# Side-chain swaps in a minibinder against a phosphoesterase

The target is a phosphoesterase from the Terrabacteria group.

Target sequence: MQEVIVVSDNHGEVQHCLSVQNMYPDAIYIHCGDTQLKLEETPGFIQVKGNNDWLLDLPKQRIVEIEGVKVMICHGDQKAFPLEKTLPEEAGRLGCTLVCYGHTHIPLIHIHKGVNCVNPGSSRPHGNRDMSPASYAYLVLDQGKVIRKEIRRFK

Starting binder: GRERYTLLSFSYEKERDEDGDLEVTFTITVRDDDGDETPLQLTIDIRPERPFTPDDVLDDLRIIFGVGPDEDDDLMNDLADFIRAFFAENV

Computed backbone of the complex, before any changes:
């Protein structure tokens, strides 16, 4: 059983982005892009490049396996809308059952054709599109399944 | 040609946390043109010092479903009725 924390779109905000490592010290940490920070400022994240990270040497997409779950991680800026359909369809063709993405600044969890889709929203204060509080996603993966998924807020 | 959606169900759960914030999760299930059903959970956190309106939620839903900001759309009209009713009763 493995905790996974997903953050995204902090756009230079650093303290919320890093605080999840203190709150969840045994987790795997995923960042879906648009940090606008140097890589050494976000150590320990499985990270992809967002549309505002043009100077970072990062891939735009990753596929990783965590507790038997094949995970597609991307920012979403290079994909056709609506992302809520196109991403899980692409992930499914690649054998993934979890997609972690960002870009829209809308925290959202949905399932499309058996693929779990998680957008953590923005970890930046006032960064979410609807101005709701800064957010992250909390996941628990076990034996090839996503057994828990939810959006949480920074206090 | 954008994807069209039919609203199949709308529900919400709300919880007031220890700080007095109202956490709301909307569960929305839609069917697309291919007949695929998609449940989604959209969570908002309404704080006393930060106003939310129905339009704040509906703007997010337009992005999620690929609907233009001024586009007339059957799904968005149905969602607007439910979202506005939620705010009138709970906010």
């Amino acid at each position: 059983m493995q905790e996974v924390i997903v953050v995204s779109d902090n756009h230079g905000e650093v303290q919320h982005c890093l605080s999840v490592q203190n709150m969840y010290p045994d987790a795997i940490y995923i960042h879906c892009g648009d940090t606008q920070l140097k890589l050494e400022e976000t150590p320990g994240f499985i990270q992809v490049k967002g549309n505002n990270d043009w100077l970072l040497d990062l891939p735009k997409q990753r596929i990783v396996e965590i507790e038997g779950v094949k995970v597609m991680i991307c920012h979403g800026d290079q994909k056709a809308f609506p992302l809520e359909k196109t991403l899980p369809e692409e992930a499914g063709r690649l054998g993934c059952t979890l997609v972690c993405y960002g870009h829209t600044h809308i925290p959202l969890i949905h399932i499309h054709k058996g693929v779990n889709c998680v957008n953590p929203g923005s970890s930046r204060p006032h960064g979410n599109r609807d101005m709701s509080p800064a957010s992250y996603a909390y996941l628990v993966l076990d034996q090839g399944k996503v057994i828990r998924k939810e959006i949480r807020r920074f206090k | 040609g954008r994807e069209r959606y039919t609203l199949l169900s709308f529900s919400y759960e709300k919880e007031r946390d220890e700080d007095g914030d109202l956490e709301v999760t909307f569960t929305i299930t839609v069917r697309d043109d291919d007949g695929d059903e998609t449940p989604l959970q959209l969570t908002i956190d309404i704080r006393p010092e930060r106003p939310f309106t129905p339009d704040d939620v509906l703007d997010d839903l337009r992005i999620i479903f690929g609907v233009g900001p001024d586009e007339d759309d059957d799904l968005m009209n149905d969602l607007a009725d439910f979202i506005r009713a939620f705010f009138a009763e709970n906010v």

All structures and binding effects here are computed, not measured.

## p.Thr43Asp

Binder Thr43, on strand 3, makes a backbone hydrogen bond to target Arg153. Is there any binding penalty from swapping it for aspartate?

None is predicted, and no bonus either. The bond survives, probably because it does not depend on the threonine side chain. The starting design remains the baseline, the best so far.

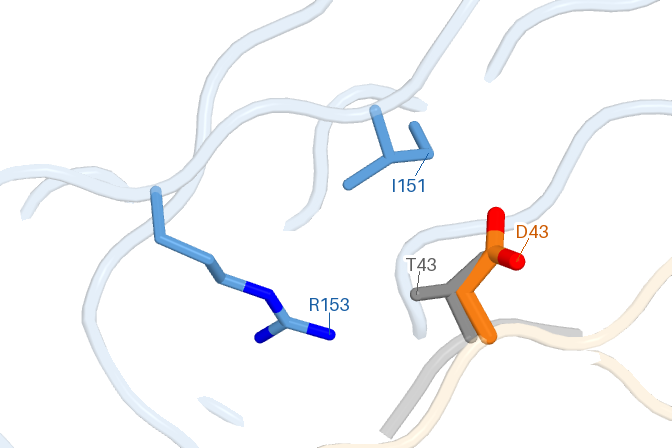
The p.Thr43Asp swap, with the old side chain gray, the new one orange, and target Ile151 and Arg153 blue. These views use one predicted model apiece and draw its polar contacts as dashes; the text goes by what most predictions agree on, which may be fewer bonds.

## p.Thr38Ser

On binder strand 3, Thr38 rests against target His110 and hydrogen-bonds to His112. How does serine affect binding strength?

Predicted strength increases, making this variant the baseline. Ser38 keeps the hydrogen bond but leaves His110. Binder Pro39 and Thr43 gain packing against target Ile111 and Ile151 respectively, while binder Asp34 loses its salt bridge to target Lys85. Shedding a methyl group may let the strand settle closer.

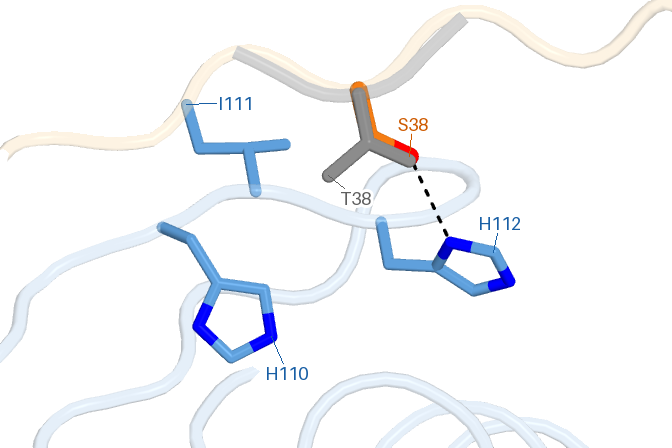
The p.Thr38Ser swap beside target His110, Ile111 and His112.

## p.Gln41Leu

Binder Gln41, on strand 3, pairs backbone to backbone with target Ile109. Does the leucine variant outperform the baseline?

No, it is predicted to underperform and is dropped. The pairing holds, but binder Thr43 loses contact with target Ile151. This position may be exposed enough to prefer a polar side chain.

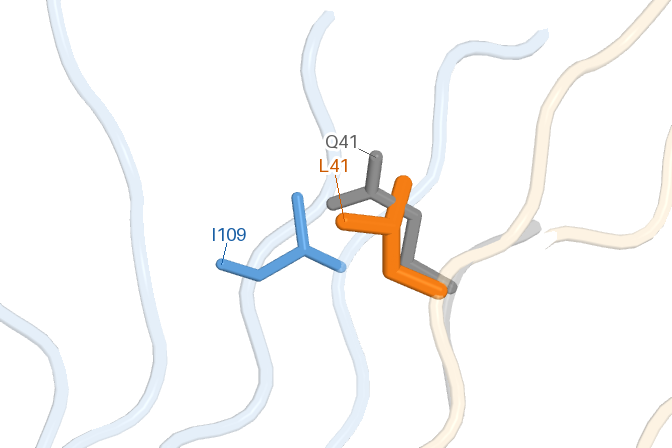
The p.Gln41Leu swap beside target Ile109.

## p.Asp32Leu

Binder Asp32, on strand 2, only grazes target His112 in the baseline. Is a leucine variant worse at binding?

Yes, far worse by prediction, so Asp32 stays. The variant cannot be placed reliably on the target, leaving no contacts to explain the drop. Charge may matter, since Asp32 forms a salt bridge with target Lys85 in the starting design.

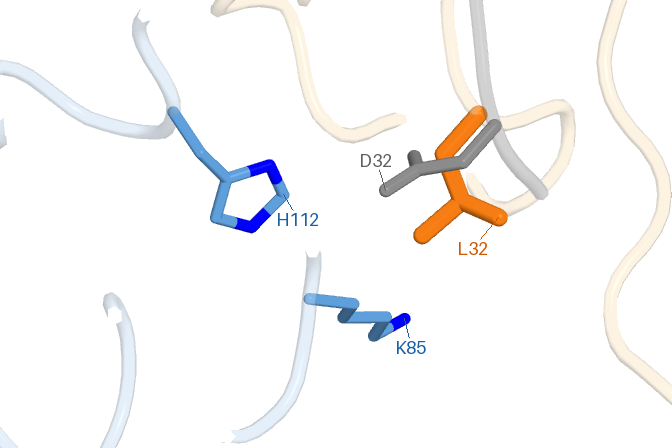
The p.Asp32Leu variant laid onto the baseline's pose, with target Lys85 and His112.

## p.Thr43Pro

Binder Thr43 touches target Ile151 and has its backbone bond to Arg153. Can a proline variant out-bind the baseline?

Yes, it is expected to, and the swap is kept. Pro43 retains both contacts and adds target Pro107. Its compact ring likely suits this nonpolar patch and may also steady the backbone.

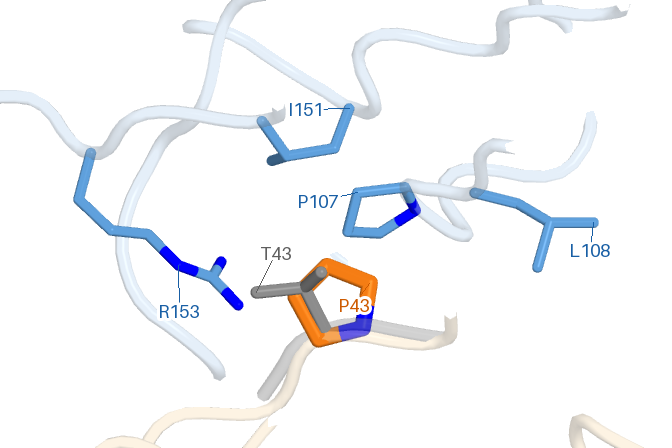
The p.Thr43Pro swap among target Pro107, Leu108, Ile151 and Arg153.

## p.Pro39Asn

Binder Pro39, on strand 3, leans on target Ile111 and shares a backbone hydrogen bond with it. Is the asparagine variant a tighter or a looser binder than the baseline?

Much tighter, as modelled, and it becomes the baseline. Asn39 keeps the bond without the packing. Binder Tyr5 gains a hydrogen bond to target Glu84, and binder Asp34 shifts its salt bridge from target Lys113 to Lys85, nearing the like-charged Glu89. Binder Ser38 and Ile64 lose contacts with target Ile111 and Glu84 respectively. Proline lacks an amide hydrogen and restricts the backbone, so removing it here may relax the paired strand.

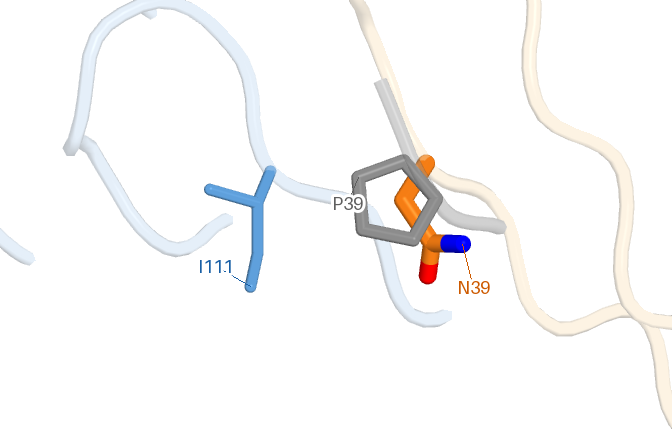
The p.Pro39Asn swap beside target Ile111.

## p.Gln41Lys

Binder Gln41 still meets target Ile109 through its backbone. Does lysine bring any binding penalty?

Neither a penalty nor a bonus is predicted, so Gln41 stays. The backbone bond persists. With lysine tolerated and leucine unfavorable, a long side chain with a polar tip seems to suit this spot.

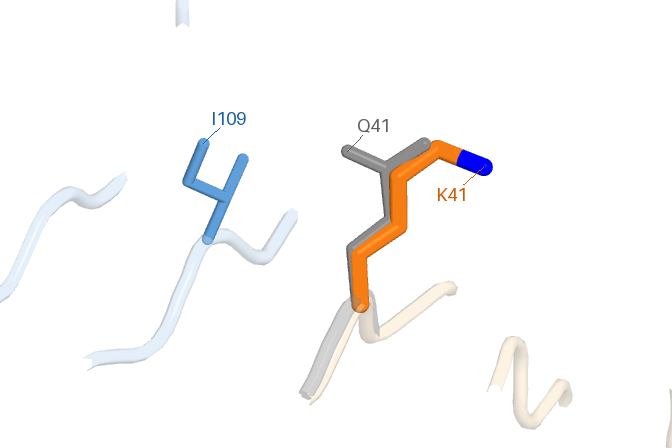
The p.Gln41Lys swap beside target Ile109.

## p.Leu42Phe

Binder Leu42, on strand 3, lies against target Leu108. What is the impact of phenylalanine on binding strength?

Computed strength is essentially unaffected, and Leu42 remains. The ring reaches target Ile106 as well as Leu108, but leucine may already cover this hydrophobic surface well enough.

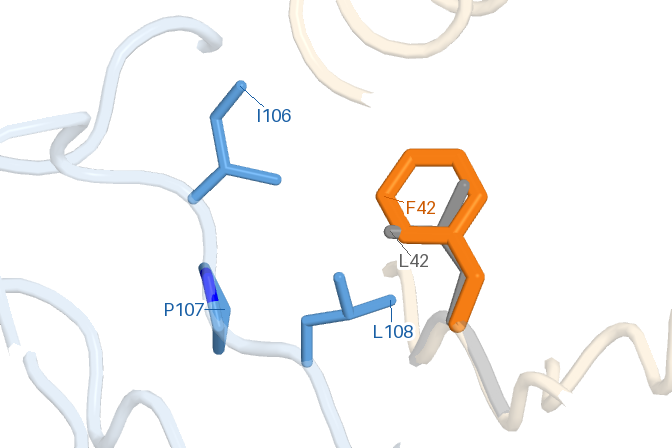
The p.Leu42Phe swap beside target Ile106, Pro107 and Leu108.

## p.Asp45Met

Binder Asp45, on strand 3, contacts target Pro133. Does the methionine variant outperform the baseline?

No, they are predicted to perform alike, so the baseline stands. Met45 keeps the Pro133 contact, and binder Tyr5 and Phe65 settle against target Glu84. These additions apparently bring little net benefit.

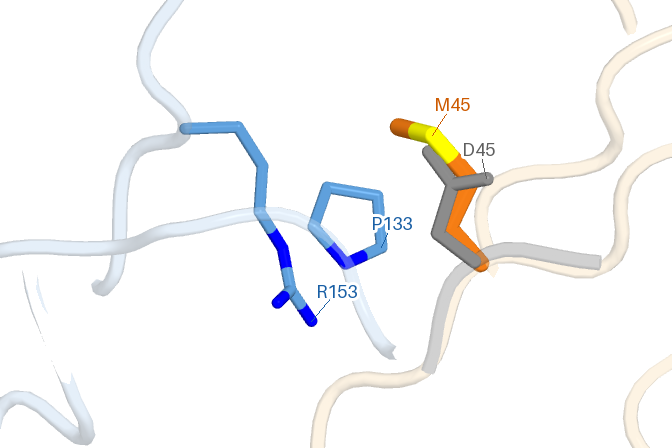
The p.Asp45Met swap beside target Pro133 and Arg153.

## p.Phe65Ile

Binder Phe65, on helix 1, just brushes target Pro82 and Glu84. Is the isoleucine variant worse at binding?

Yes, its predicted binding is worse, and Phe65 stays. Ile65 skims only Pro82. Binder Leu40 loses contact with target Leu108, and binder Asp34 is no longer close to target Glu89. The aromatic ring may support neighboring binder residues that touch the target directly.

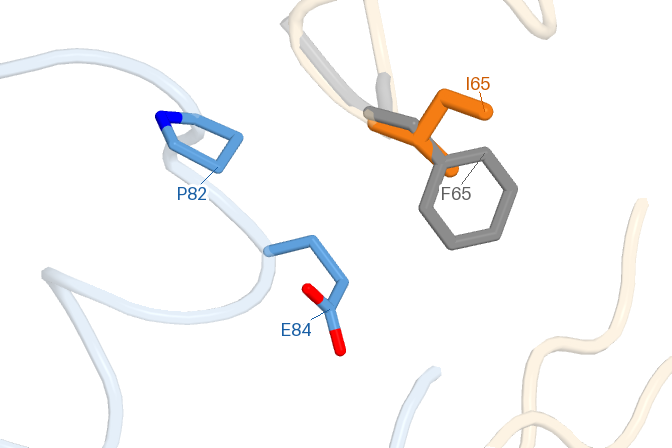
The p.Phe65Ile swap beside target Pro82 and Glu84.

## p.Pro43Trp

Binder Pro43 nestles against target Pro107 and Ile151, with a backbone bond to Arg153. Can a tryptophan variant out-bind the baseline?

No, it falls short in the prediction and is set aside. Trp43 touches target Glu150 and Ile151 but loses Pro107 and the Arg153 bond. New contacts, including a salt bridge from binder Glu23 to target Arg153, do not compensate. The bulky ring probably displaces the strand.

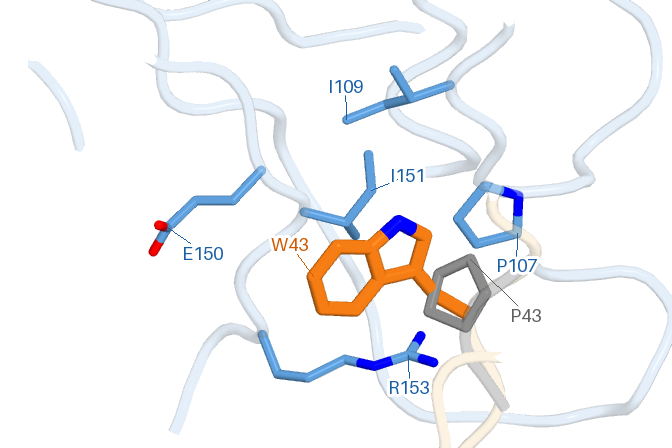
The p.Pro43Trp swap among target Pro107, Ile109, Glu150, Ile151 and Arg153.

## p.Asp45Val + p.Arg47Gln + p.Phe52Lys

Binder Asp45 touches target Pro133. In the binder loop that follows, Arg47 has no lasting partner and Phe52 rests on target Asp130. With valine, glutamine and lysine in their respective places, is binding tighter or looser?

Tighter, by prediction, and all three swaps enter the baseline. Val45 contacts target Pro133 and Arg153, Gln47 reaches Pro133, and Lys52 forms a salt bridge with Asp130 and a hydrogen bond to its backbone. Binder Tyr5 also packs against target Glu84. Lysine plausibly suits an acidic neighbor better than phenylalanine does, but no single swap can take the credit.

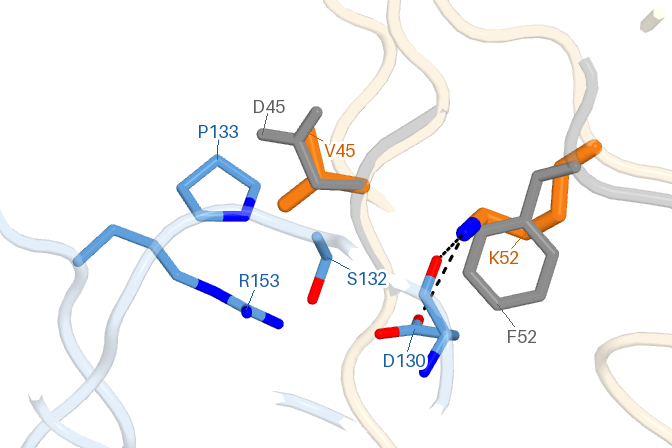
The p.Asp45Val + p.Phe52Lys swaps with target Asp130, Ser132, Pro133 and Arg153.

## p.Asn39Glu

Binder Asn39 pairs with the backbone of target Ile111. Is there any binding penalty from glutamate?

None is computed, nor any bonus, so Asn39 stays. The pairing holds, though binder Tyr5 loses its packing against target Glu84. The backbone appears to do the work here.

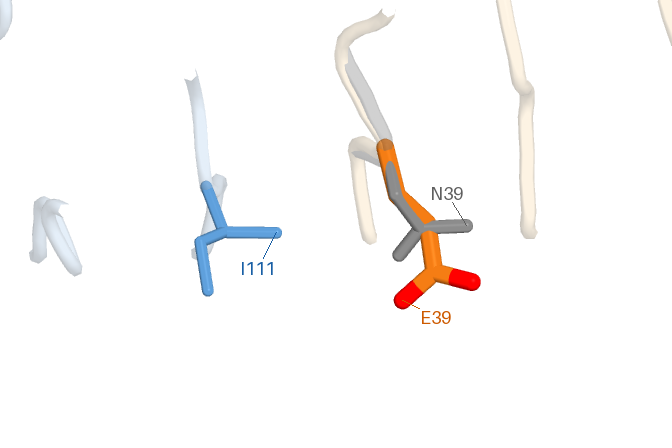
The p.Asn39Glu swap beside target Ile111.

## p.Pro43Tyr + p.Val45His + p.Asp60Asn

Binder Pro43 contacts target Pro107, Ile151 and Arg153, and binder Val45 contacts target Pro133 and Arg153. On binder helix 1, Asp60 touches target Ile106 and forms a salt bridge with Arg129, near the like-charged Asp130. How do tyrosine, histidine and asparagine at these positions affect binding strength?

Predicted strength decreases, and the baseline stands. Tyr43 touches target Pro107, Ile109 and Ile151 but lacks the Arg153 bond. His45 trades target Arg153 for Ser132, and Asn60 keeps only Ile106. Among other shifts, binder Gln47 leaves target Pro133 and binder Glu23 pairs with target Arg153. The lost backbone bond and Arg129 salt bridge may both contribute, but their effects cannot be separated.

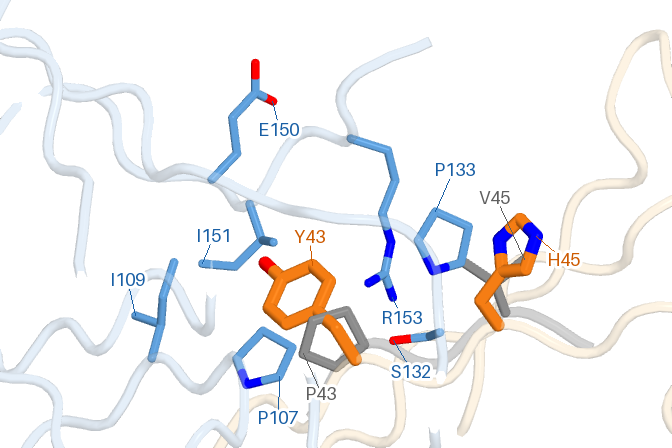
The p.Pro43Tyr + p.Val45His swaps with target Pro107, Ile109, Ser132, Pro133, Glu150, Ile151 and Arg153.

## p.Asn39Phe

Binder Asn39 holds target Ile111 by a backbone bond alone. Does the phenylalanine variant outperform the baseline?

No, their modelled binding is comparable, and Asn39 remains. Phe39 keeps the bond and adds packing against Ile111. Since amide, acidic and aromatic side chains fare alike, the earlier gain here likely comes from removing proline.

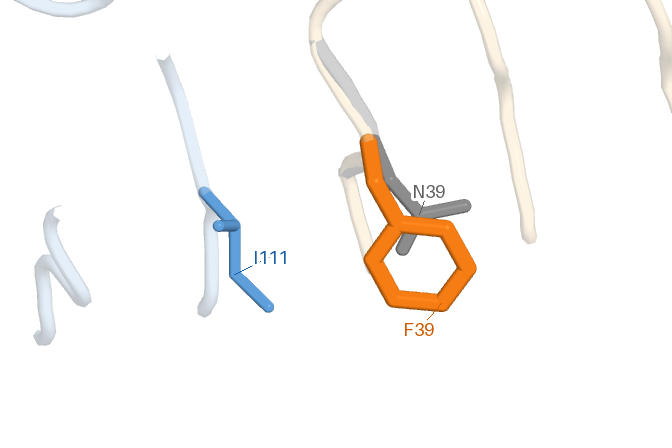
The p.Asn39Phe swap beside target Ile111.

## What this target wants from a binder

The best design carries p.Thr38Ser + p.Pro39Asn + p.Thr43Pro + p.Asp45Val + p.Arg47Gln + p.Phe52Lys. It is predicted to bind far better than the start, through a confidently modelled interface.

Final binder: GRERYTLLSFSYEKERDEDGDLEVTFTITVRDDDGDESNLQLPIVIQPERPKTPDDVLDDLRIIFGVGPDEDDDLMNDLADFIRAFFAENV

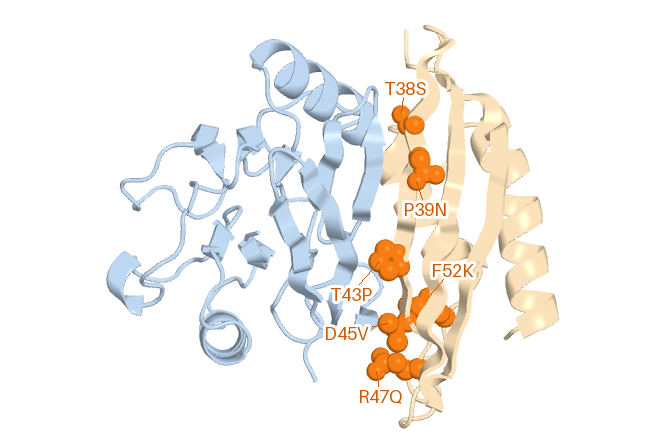
The final complex, with the target pale blue, the binder pale orange, and side chains that differ from the start as orange spheres.

The predictions favor a binder strand whose positions 39 and 41 pair with the backbone of target Ile111 and Ile109. Position 39 accepts varied side chains, while 41 prefers a polar one. Serine suits position 38, beside target His112, and compact proline suits 43, against target Pro107 and Ile151.

Hydrophobic binder residues Leu40, Leu42, Ile63 and Ile64 cover the patch around target Ile106 and Leu108, possibly supported by binder Phe65. Binder Val45 and Gln47 meet target Pro133. Complementary charges flank this core: binder Glu3, Asp32 and Asp34 face target Lys85, while binder Asp36, Asp60 and Lys52 pair with target Lys113, Arg129 and Asp130 respectively.

In the binder, the predictions disfavor proline at 39, leucine at 41, bulky aromatics at 43, isoleucine at 65 and especially leucine in place of Asp32.